Designing a minibinder against Tai4

The binding site on Tai4, a type VI secretion system amidase immunity protein from Brucellaceae, poses a mixed chemical problem. Its largely helical surface sets hydrophobic side chains among acidic and basic ones, so a binder has to cover the former without stranding the latter. Every structure here is a model, and every change in binding is computed rather than measured.

Target: MSRFMLTAVVPALFLSITPASADALDTSFKLALYPYAVLKRAAVTCDKPISEYIDYKTRVMEILGKIPDANLRAADRDLEEHYESEARYDLECTDVLLDLYQQTKSSNAERSLKSLNDAVNRKLRE

Starting binder: MRRRRRRREREARLLLLFRDFYDAFLEAYRESHGEDYDSPDLQAFREEFEEFKRRYRRFFRRYRF

Here is the predicted structure of the unmutated complex.
């Protein structure tokens, strides 16, 4: 009954105790976990380019790296752990997965990156 | 038979992943801009999710995990 791995994700984000920009950052990072899982699953299961999930993760890390002393190793671990938790089921390249992949590639990855970037920039202006 | 049931559960899991993304995005958006803030980006995202729900209407009305 690990209710929410959010608490495990947050040791570098003690800022989540304050509800203002720290909450927005935590929420935006949680959001960013989903496109990574989809892009990587599509690469593994549907032979989509591995560069797509690698480049996405690189952009996440570049955004987080704007924060002094950001715990990028914890962020990397959280991205991979979320992917692995979603990949534990039998994997087939279904039309559903391809549909999610296309929506992620065409729009949702950029939405999550924009949300994360906005949250980081807000935190830096405090 | 069990294989068919597992395939449907995996597909359901994927559909729930997008619903979870949608919910998380709305939460992040609200925390950044306030509960009543609306924008063309949010409107476009809602329309995309409504289209997704129509495409998988049978699942979203009857079958969830």
């Amino acid at each position: 009954m690990s209710r929410f791995m959010l608490t495990a994700v947050v040791p570098a984000l003690f800022l989540s105790i304050t509800p203002a920009s720290a909450d927005a950052l935590d929420t935006s990072f949680k959001l960013a976990l989903y496109p990574y899982a989809v892009l990587k699953r599509a690469a593994v299961t549907c032979d989509k380019p591995i560069s797509e999930y690698i480049d996405y993760k690189t952009r996440v890390m570049e955004i987080l790296g704007k924060i002094p002393d950001a715990n990028l190793r914890a962020a990397d671990r959280d991205l991979e752990e979320h992917y692995e938790s979603e990949a534990r089921y039998d994997l087939e390249c279904t039309d559903v997965l391809l549909d999610l992949y296309q929506q992620t590639k065409s729009s949702n990855a950029e939405r999550s990156l924009k949300s994360l970037n906005d949250a980081v920039n807000r935190k830096l202006r405090e | 038979m069990r294989r068919r049931r597992r395939r449907r559960e995996r597909e359901a899991r994927l559909l729930l992943l997008f619903r979870d993304f949608y919910d998380a995005f709305l939460e992040a958006y609200r925390e950044s801009h306030g509960e009543d803030y609306d924008s063309p980006d949010l409107q476009a995202f809602r329309e995309e999710f409504e289209e997704f729900k129509r495409r998988y209407r049978r699942f979203f009305r009857r079958y969830r995990f």

The binder has 65 residues and presents two helices. The first lies across the target's Leu31, Tyr34, Val96 and Leu100, and the second runs past the target's Arg111 and Asp99. Each round mutates the current lead, which at first is this starting design.

Round 1. A28P is predicted to be very harmful, and no reliable complex emerges. The binder's Ala28 only grazes the target's Thr27, Ser28, Leu31 and Ser115. Proline lacks the amide hydrogen a helix needs, so the likely problem is distortion of the first helix.

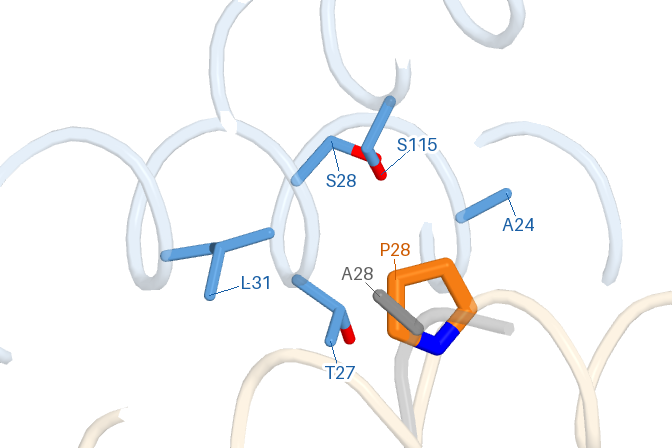
A28P near the target's Thr27, Ser28 and Leu31, with the old side chain gray, the new one orange and target residues blue. Only one of the repeated predictions is pictured each time, with dashes for its possible hydrogen bonds; the text follows the consensus of the predictions, so the two can differ.

Round 2. F18Y is predicted to improve binding and becomes the current lead. The phenylalanine packs against the target's Leu100 and Gln103, while the tyrosine keeps only Leu100. Elsewhere, binder Phe45 reaches target Asn108, and binder Arg7 loses its salt bridge to Glu92. A hydroxyl is plausible at this polar border, but these contacts do not explain the gain.

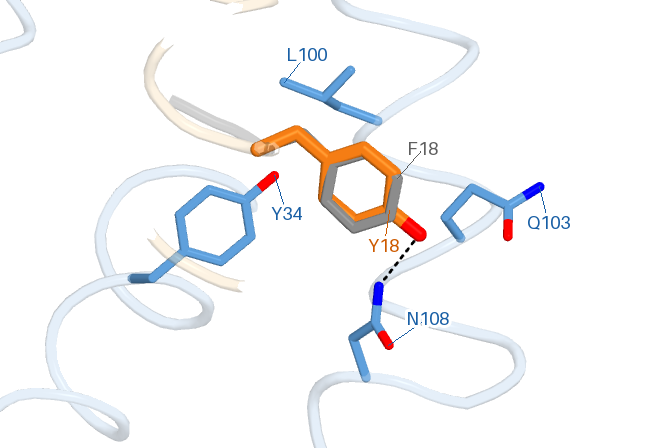
F18Y with the target's Tyr34, Leu100, Gln103 and Asn108.

Round 3. L14Y/F25E is predicted to impair binding severely, leaving the binder without a dependable placement. Binder Leu14 normally sits on the target's Val96, Leu97 and Leu100, and Phe25 covers the target's Leu31 and Arg111. Either a bulky ring in the first patch or a charge in the second could be responsible.

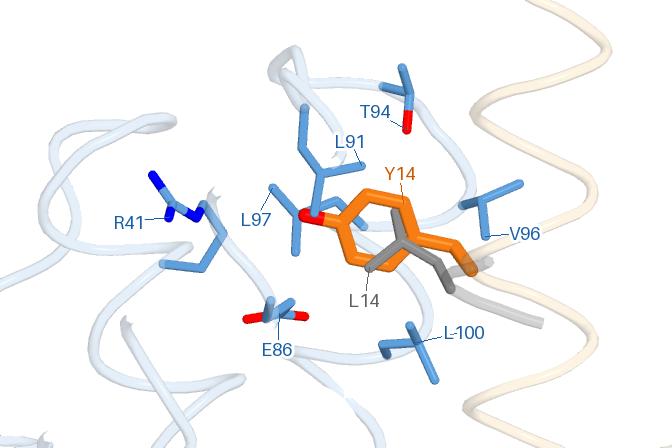
L14Y with the target's Val96, Leu97 and Leu100.

Round 4. A44W is predicted to be strongly harmful, and the model cannot settle on a complex. Binder Ala44 has only glancing contact with the target's Arg111. Tryptophan may crowd that arginine or the binder's own helices, though without a trustworthy structure this is conjecture.

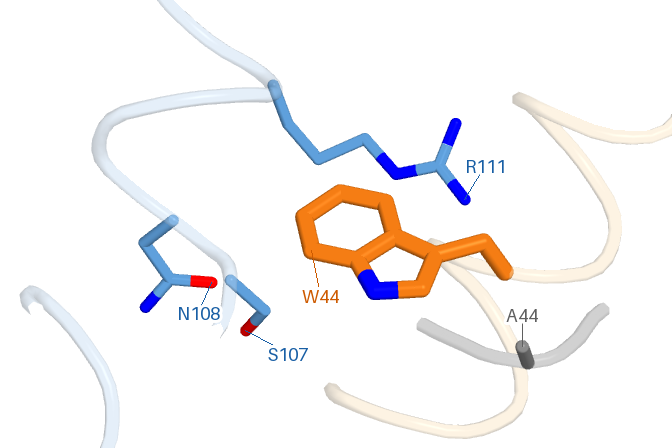
A44W beside the target's Ser107, Asn108 and Arg111.

Round 5. With F21I, predicted binding is badly impaired and the docking becomes uncertain. The binder's Phe21 spans the target's Leu31, Tyr34, Pro35 and Asn108. Isoleucine is also hydrophobic, but its shorter, branched shape probably cannot fill the space a flat ring does.

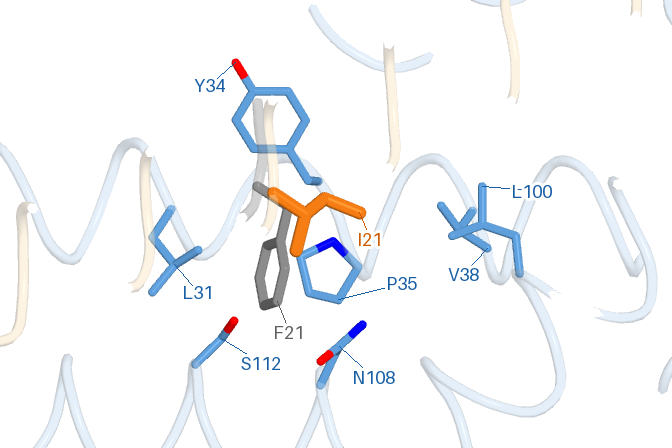
F21I among the target's Leu31, Tyr34, Pro35 and Asn108.

Round 6. E27K is predicted to be harmless but no better, so the current lead stands. Lysine keeps the glutamate's packing on the target's Thr27 and adds a hydrogen bond to it, while binder Arg7 regains Glu92. That the charge can be reversed suggests it matters little here.

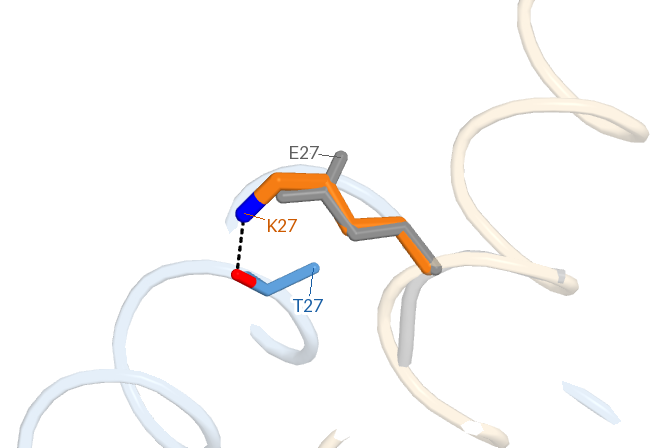
E27K next to the target's Thr27.

Round 7. R10L makes no real difference to predicted binding and is not kept. The arginine packs on the target's Tyr89 and forms a salt bridge with Glu92, whereas leucine simply rests against Asp90. The salt bridge seems dispensable, perhaps because water competes well for charges on this loop.

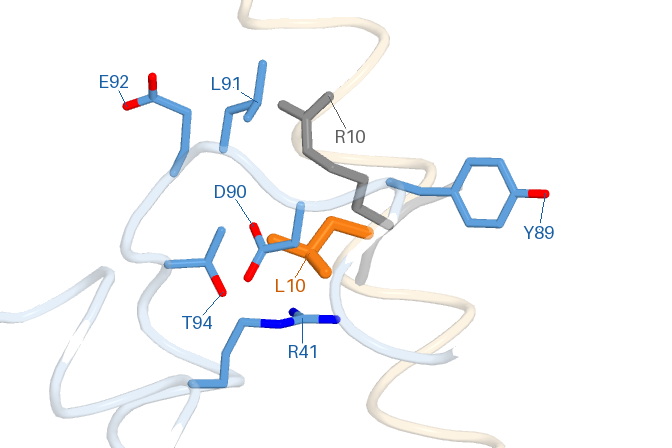
R10L at the target loop around Tyr89, Asp90 and Glu92.

Round 8. E27V is predicted to be neutral and is set aside. Valine leans on the target's Thr27 as glutamate does, and the binder's Arg7 again pairs with Glu92. Acidic, basic and nonpolar side chains all serve equally, suggesting a permissive edge position.

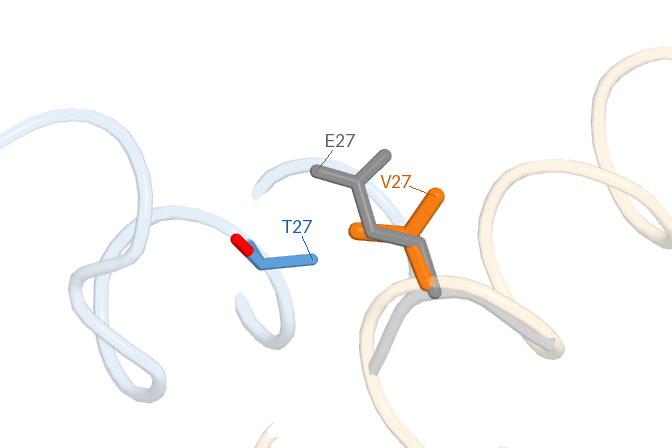
E27V against the target's Thr27.

Round 9. F45T is predicted to be harmless, without displacing the current lead. The ring lies against the target's Asn108 and Arg111; threonine gives up Asn108 but both packs on Arg111 and hydrogen bonds to it. With several contacts shifting elsewhere, this looks like an even trade of surface for a polar interaction.

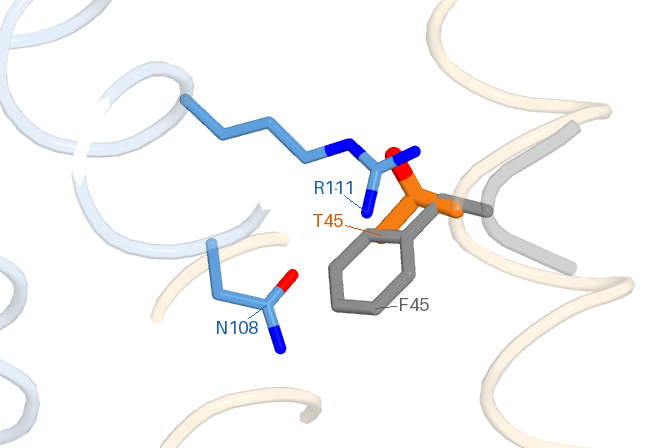
F45T with the target's Asn108 and Arg111.

Round 10. L15R is predicted to impair binding drastically, with no credible bound arrangement. Binder Leu15 touches just the target's Val96, but that valine belongs to the hydrophobic patch under the first helix. A charged group there is probably costly to shield from water.

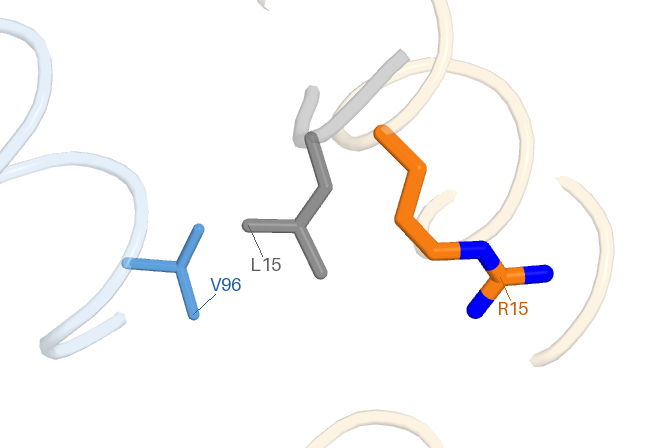
L15R beside the target's Val96.

Round 11. R13W is predicted to be harmful. Tryptophan retains the arginine's packing on the target's Tyr89 and adds Glu86, while binder Glu31 loses its hydrogen bond to Thr27 and binder Tyr18 gains one to Gln103. The contacts give no clear cause, although removing a positive charge near the target's Glu86 may contribute.

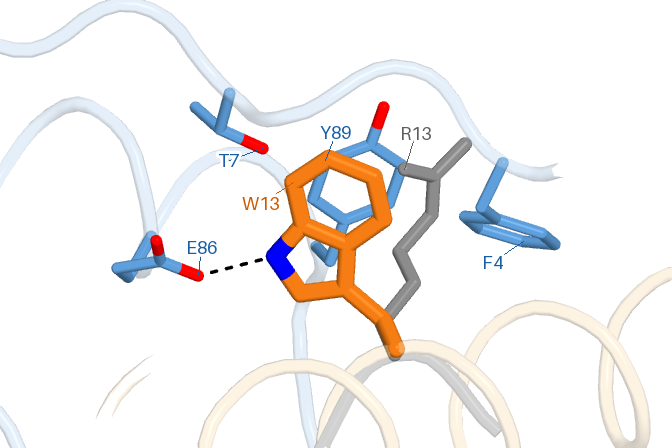
R13W with the target's Glu86 and Tyr89.

Round 12. E48A is predicted to impair binding. The binder's Glu48 forms a salt bridge with the target's Arg111, and alanine makes no lasting contact at all. Since nothing else changes at the interface, the lost charge pair is the likeliest explanation.

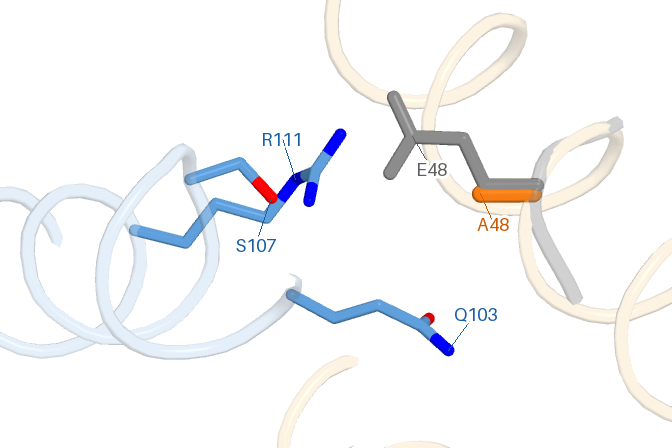
E48A near the target's Gln103, Ser107 and Arg111.

Round 13. For L14I/A28G, the prediction is a large impairment. Isoleucine keeps the target's Leu100 and reaches Arg41 but abandons Val96 and Leu97, while glycine all but loses the alanine's contact with target Thr27. New hydrogen bonds elsewhere do not compensate. Both substitutions are less favorable in a helix, and their effects cannot be separated.

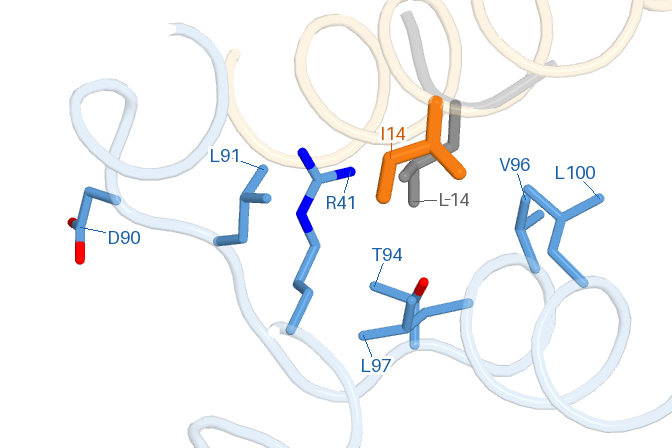
L14I with the target's Arg41, Val96, Leu97 and Leu100.

Round 14. L14R/F45Y is predicted to be very harmful. Arginine forms a salt bridge with the target's Asp90 and still touches Leu100, but it leaves Val96 and Leu97. Tyrosine keeps the target's Arg111 and loses Asn108. Position 45 tolerates threonine, so suspicion falls on position 14, though neither mutation is tested alone.

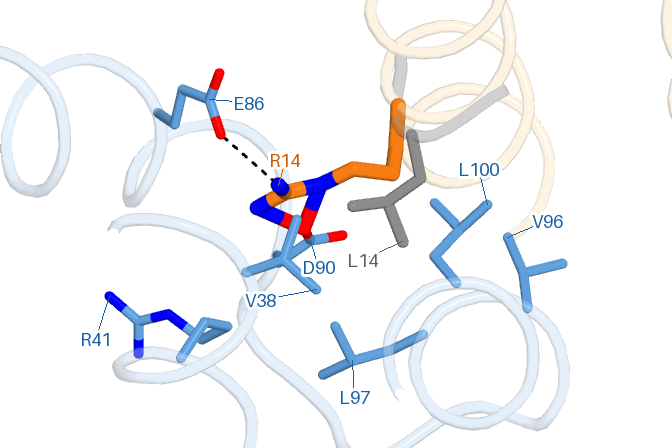
L14R with the target's Asp90, Val96, Leu97 and Leu100.

Round 15. F52V is predicted to impair binding sharply. The binder's Phe52 packs on the target's Leu100, whereas valine merely brushes Gln103. Binder Arg55 and Tyr56 also stop packing on the target's Asp99, suggesting that the large ring helps seat this end of the second helix.

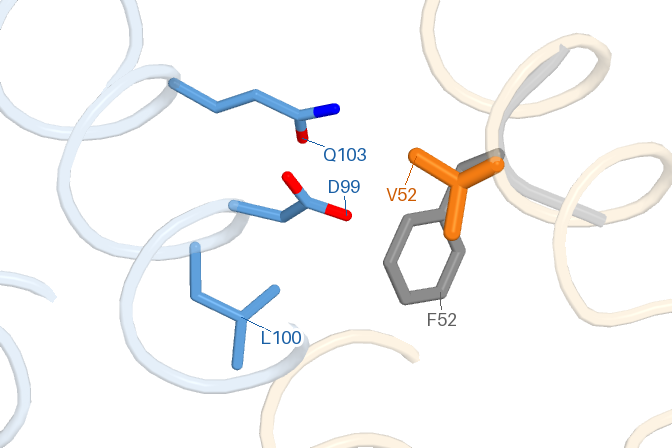
F52V with the target's Asp99, Leu100 and Gln103.

Round 16. A24L is predicted to be helpful and joins F18Y in the current lead. Alanine reaches only the target's Leu31, while leucine also packs on Lys30 and Tyr34. It probably fills spare room along the hydrophobic surface while still suiting the helix. Binder Tyr18 also gains packing and a hydrogen bond with the target's Gln103.

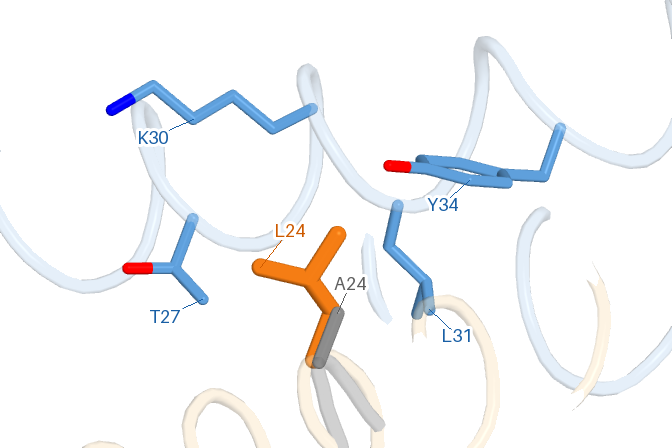
A24L with the target's Lys30, Leu31 and Tyr34.

Round 17. E31Q leaves predicted binding essentially unchanged and is not adopted. Glutamine preserves the packing on the target's Asp23 and Ala24 and the hydrogen bond to Thr27, losing only a backbone hydrogen bond with Arg122. An amide of similar size evidently does the job without the charge.

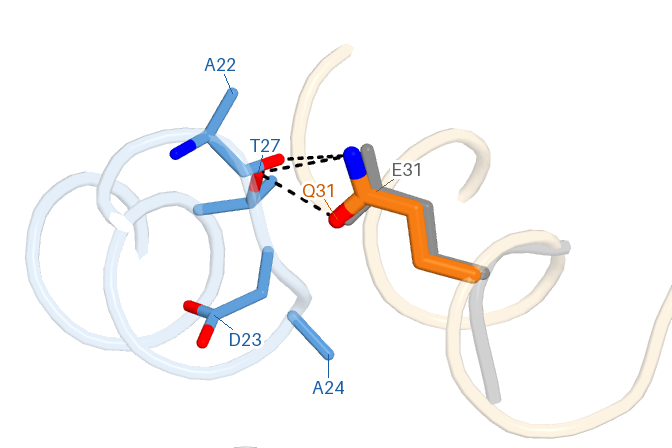
E31Q with the target's Asp23, Ala24 and Thr27.

Round 18. F45Q/E48M is predicted to be harmful. Glutamine replaces the ring's packing with a hydrogen bond to the target's Asn108, and methionine exchanges the salt bridge for packing on Gln103 and Ser107. Neither now engages the target's Arg111. This agrees with the cost of E48A, although F45Q may share the blame.

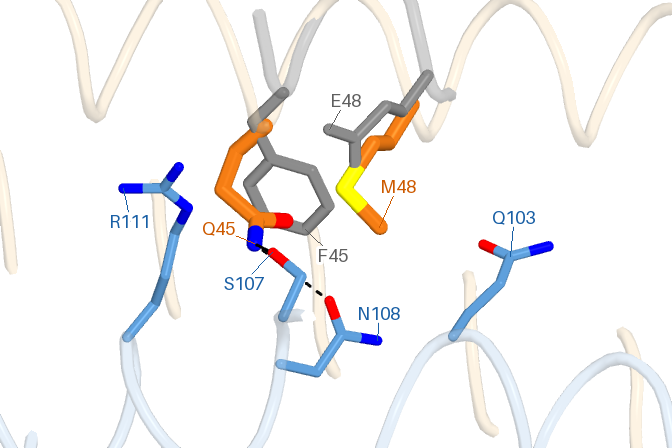
F45Q/E48M with the target's Gln103, Ser107, Asn108 and Arg111.

Round 19. R10Q/H33Y is predicted to improve binding, and both mutations enter the current lead. Where arginine packs on the target's Tyr89 and Asp90, glutamine hydrogen bonds to the backbone of Tyr89, Asp90 and Glu92 and packs on Leu91. Binder His33 has no stable partner, but tyrosine hydrogen bonds to the target's Lys114 and Asp118. An amide suits a loop's free backbone groups and tyrosine offers extra reach, so either or both could account for the gain.

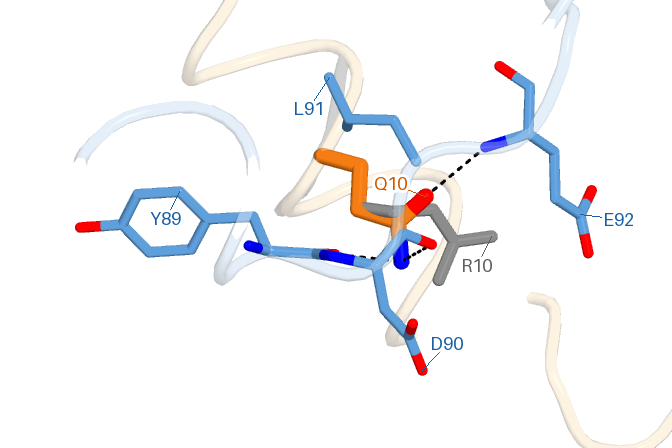
R10Q with the target's Tyr89, Asp90, Leu91 and Glu92.

The best design carries R10Q/F18Y/A24L/H33Y. It is predicted to bind far better than the starting design, and its interface is modelled with confidence.

Final binder: MRRRRRRREQEARLLLLYRDFYDLFLEAYRESYGEDYDSPDLQAFREEFEEFKRRYRRFFRRYRF

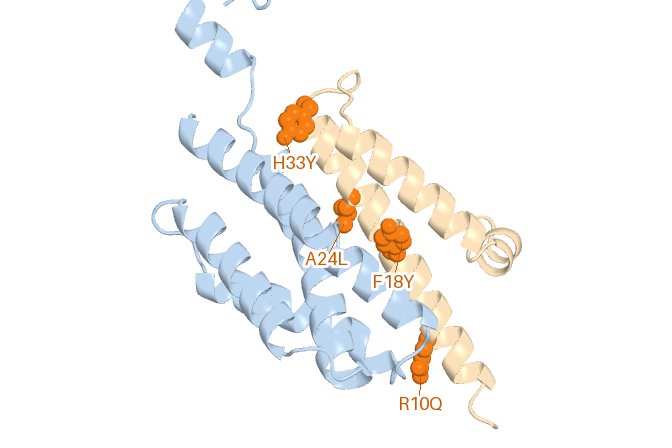
The final complex, with the target pale blue, the binder pale orange and side chains that differ from the start as orange spheres.

The predictions favor a closely fitted hydrophobic center. Binder Phe21 and Leu24 cover the target's Leu31 and Tyr34, while Leu15, Tyr18 and Phe52 cover its Val96 and Leu100. Positions 21 and 52 appear to need large rings, 24 prefers leucine to alanine, and 18 prefers tyrosine to phenylalanine. Leu14 and Phe25 also look worth keeping, although they are only changed in pairs of mutations.

Around that center, the predictions favor an acid at binder position 48 facing the target's Arg111, and arginine over tryptophan at 13. Gln10 and Tyr33, supported only as a pair, supply hydrogen bonds at opposite ends of the site, while positions 27, 31 and 45 allow some variation. The changes to avoid are proline within the first helix, great bulk at 44, charge against the hydrophobic patches, and smaller branched side chains in place of the rings at 21 and 52.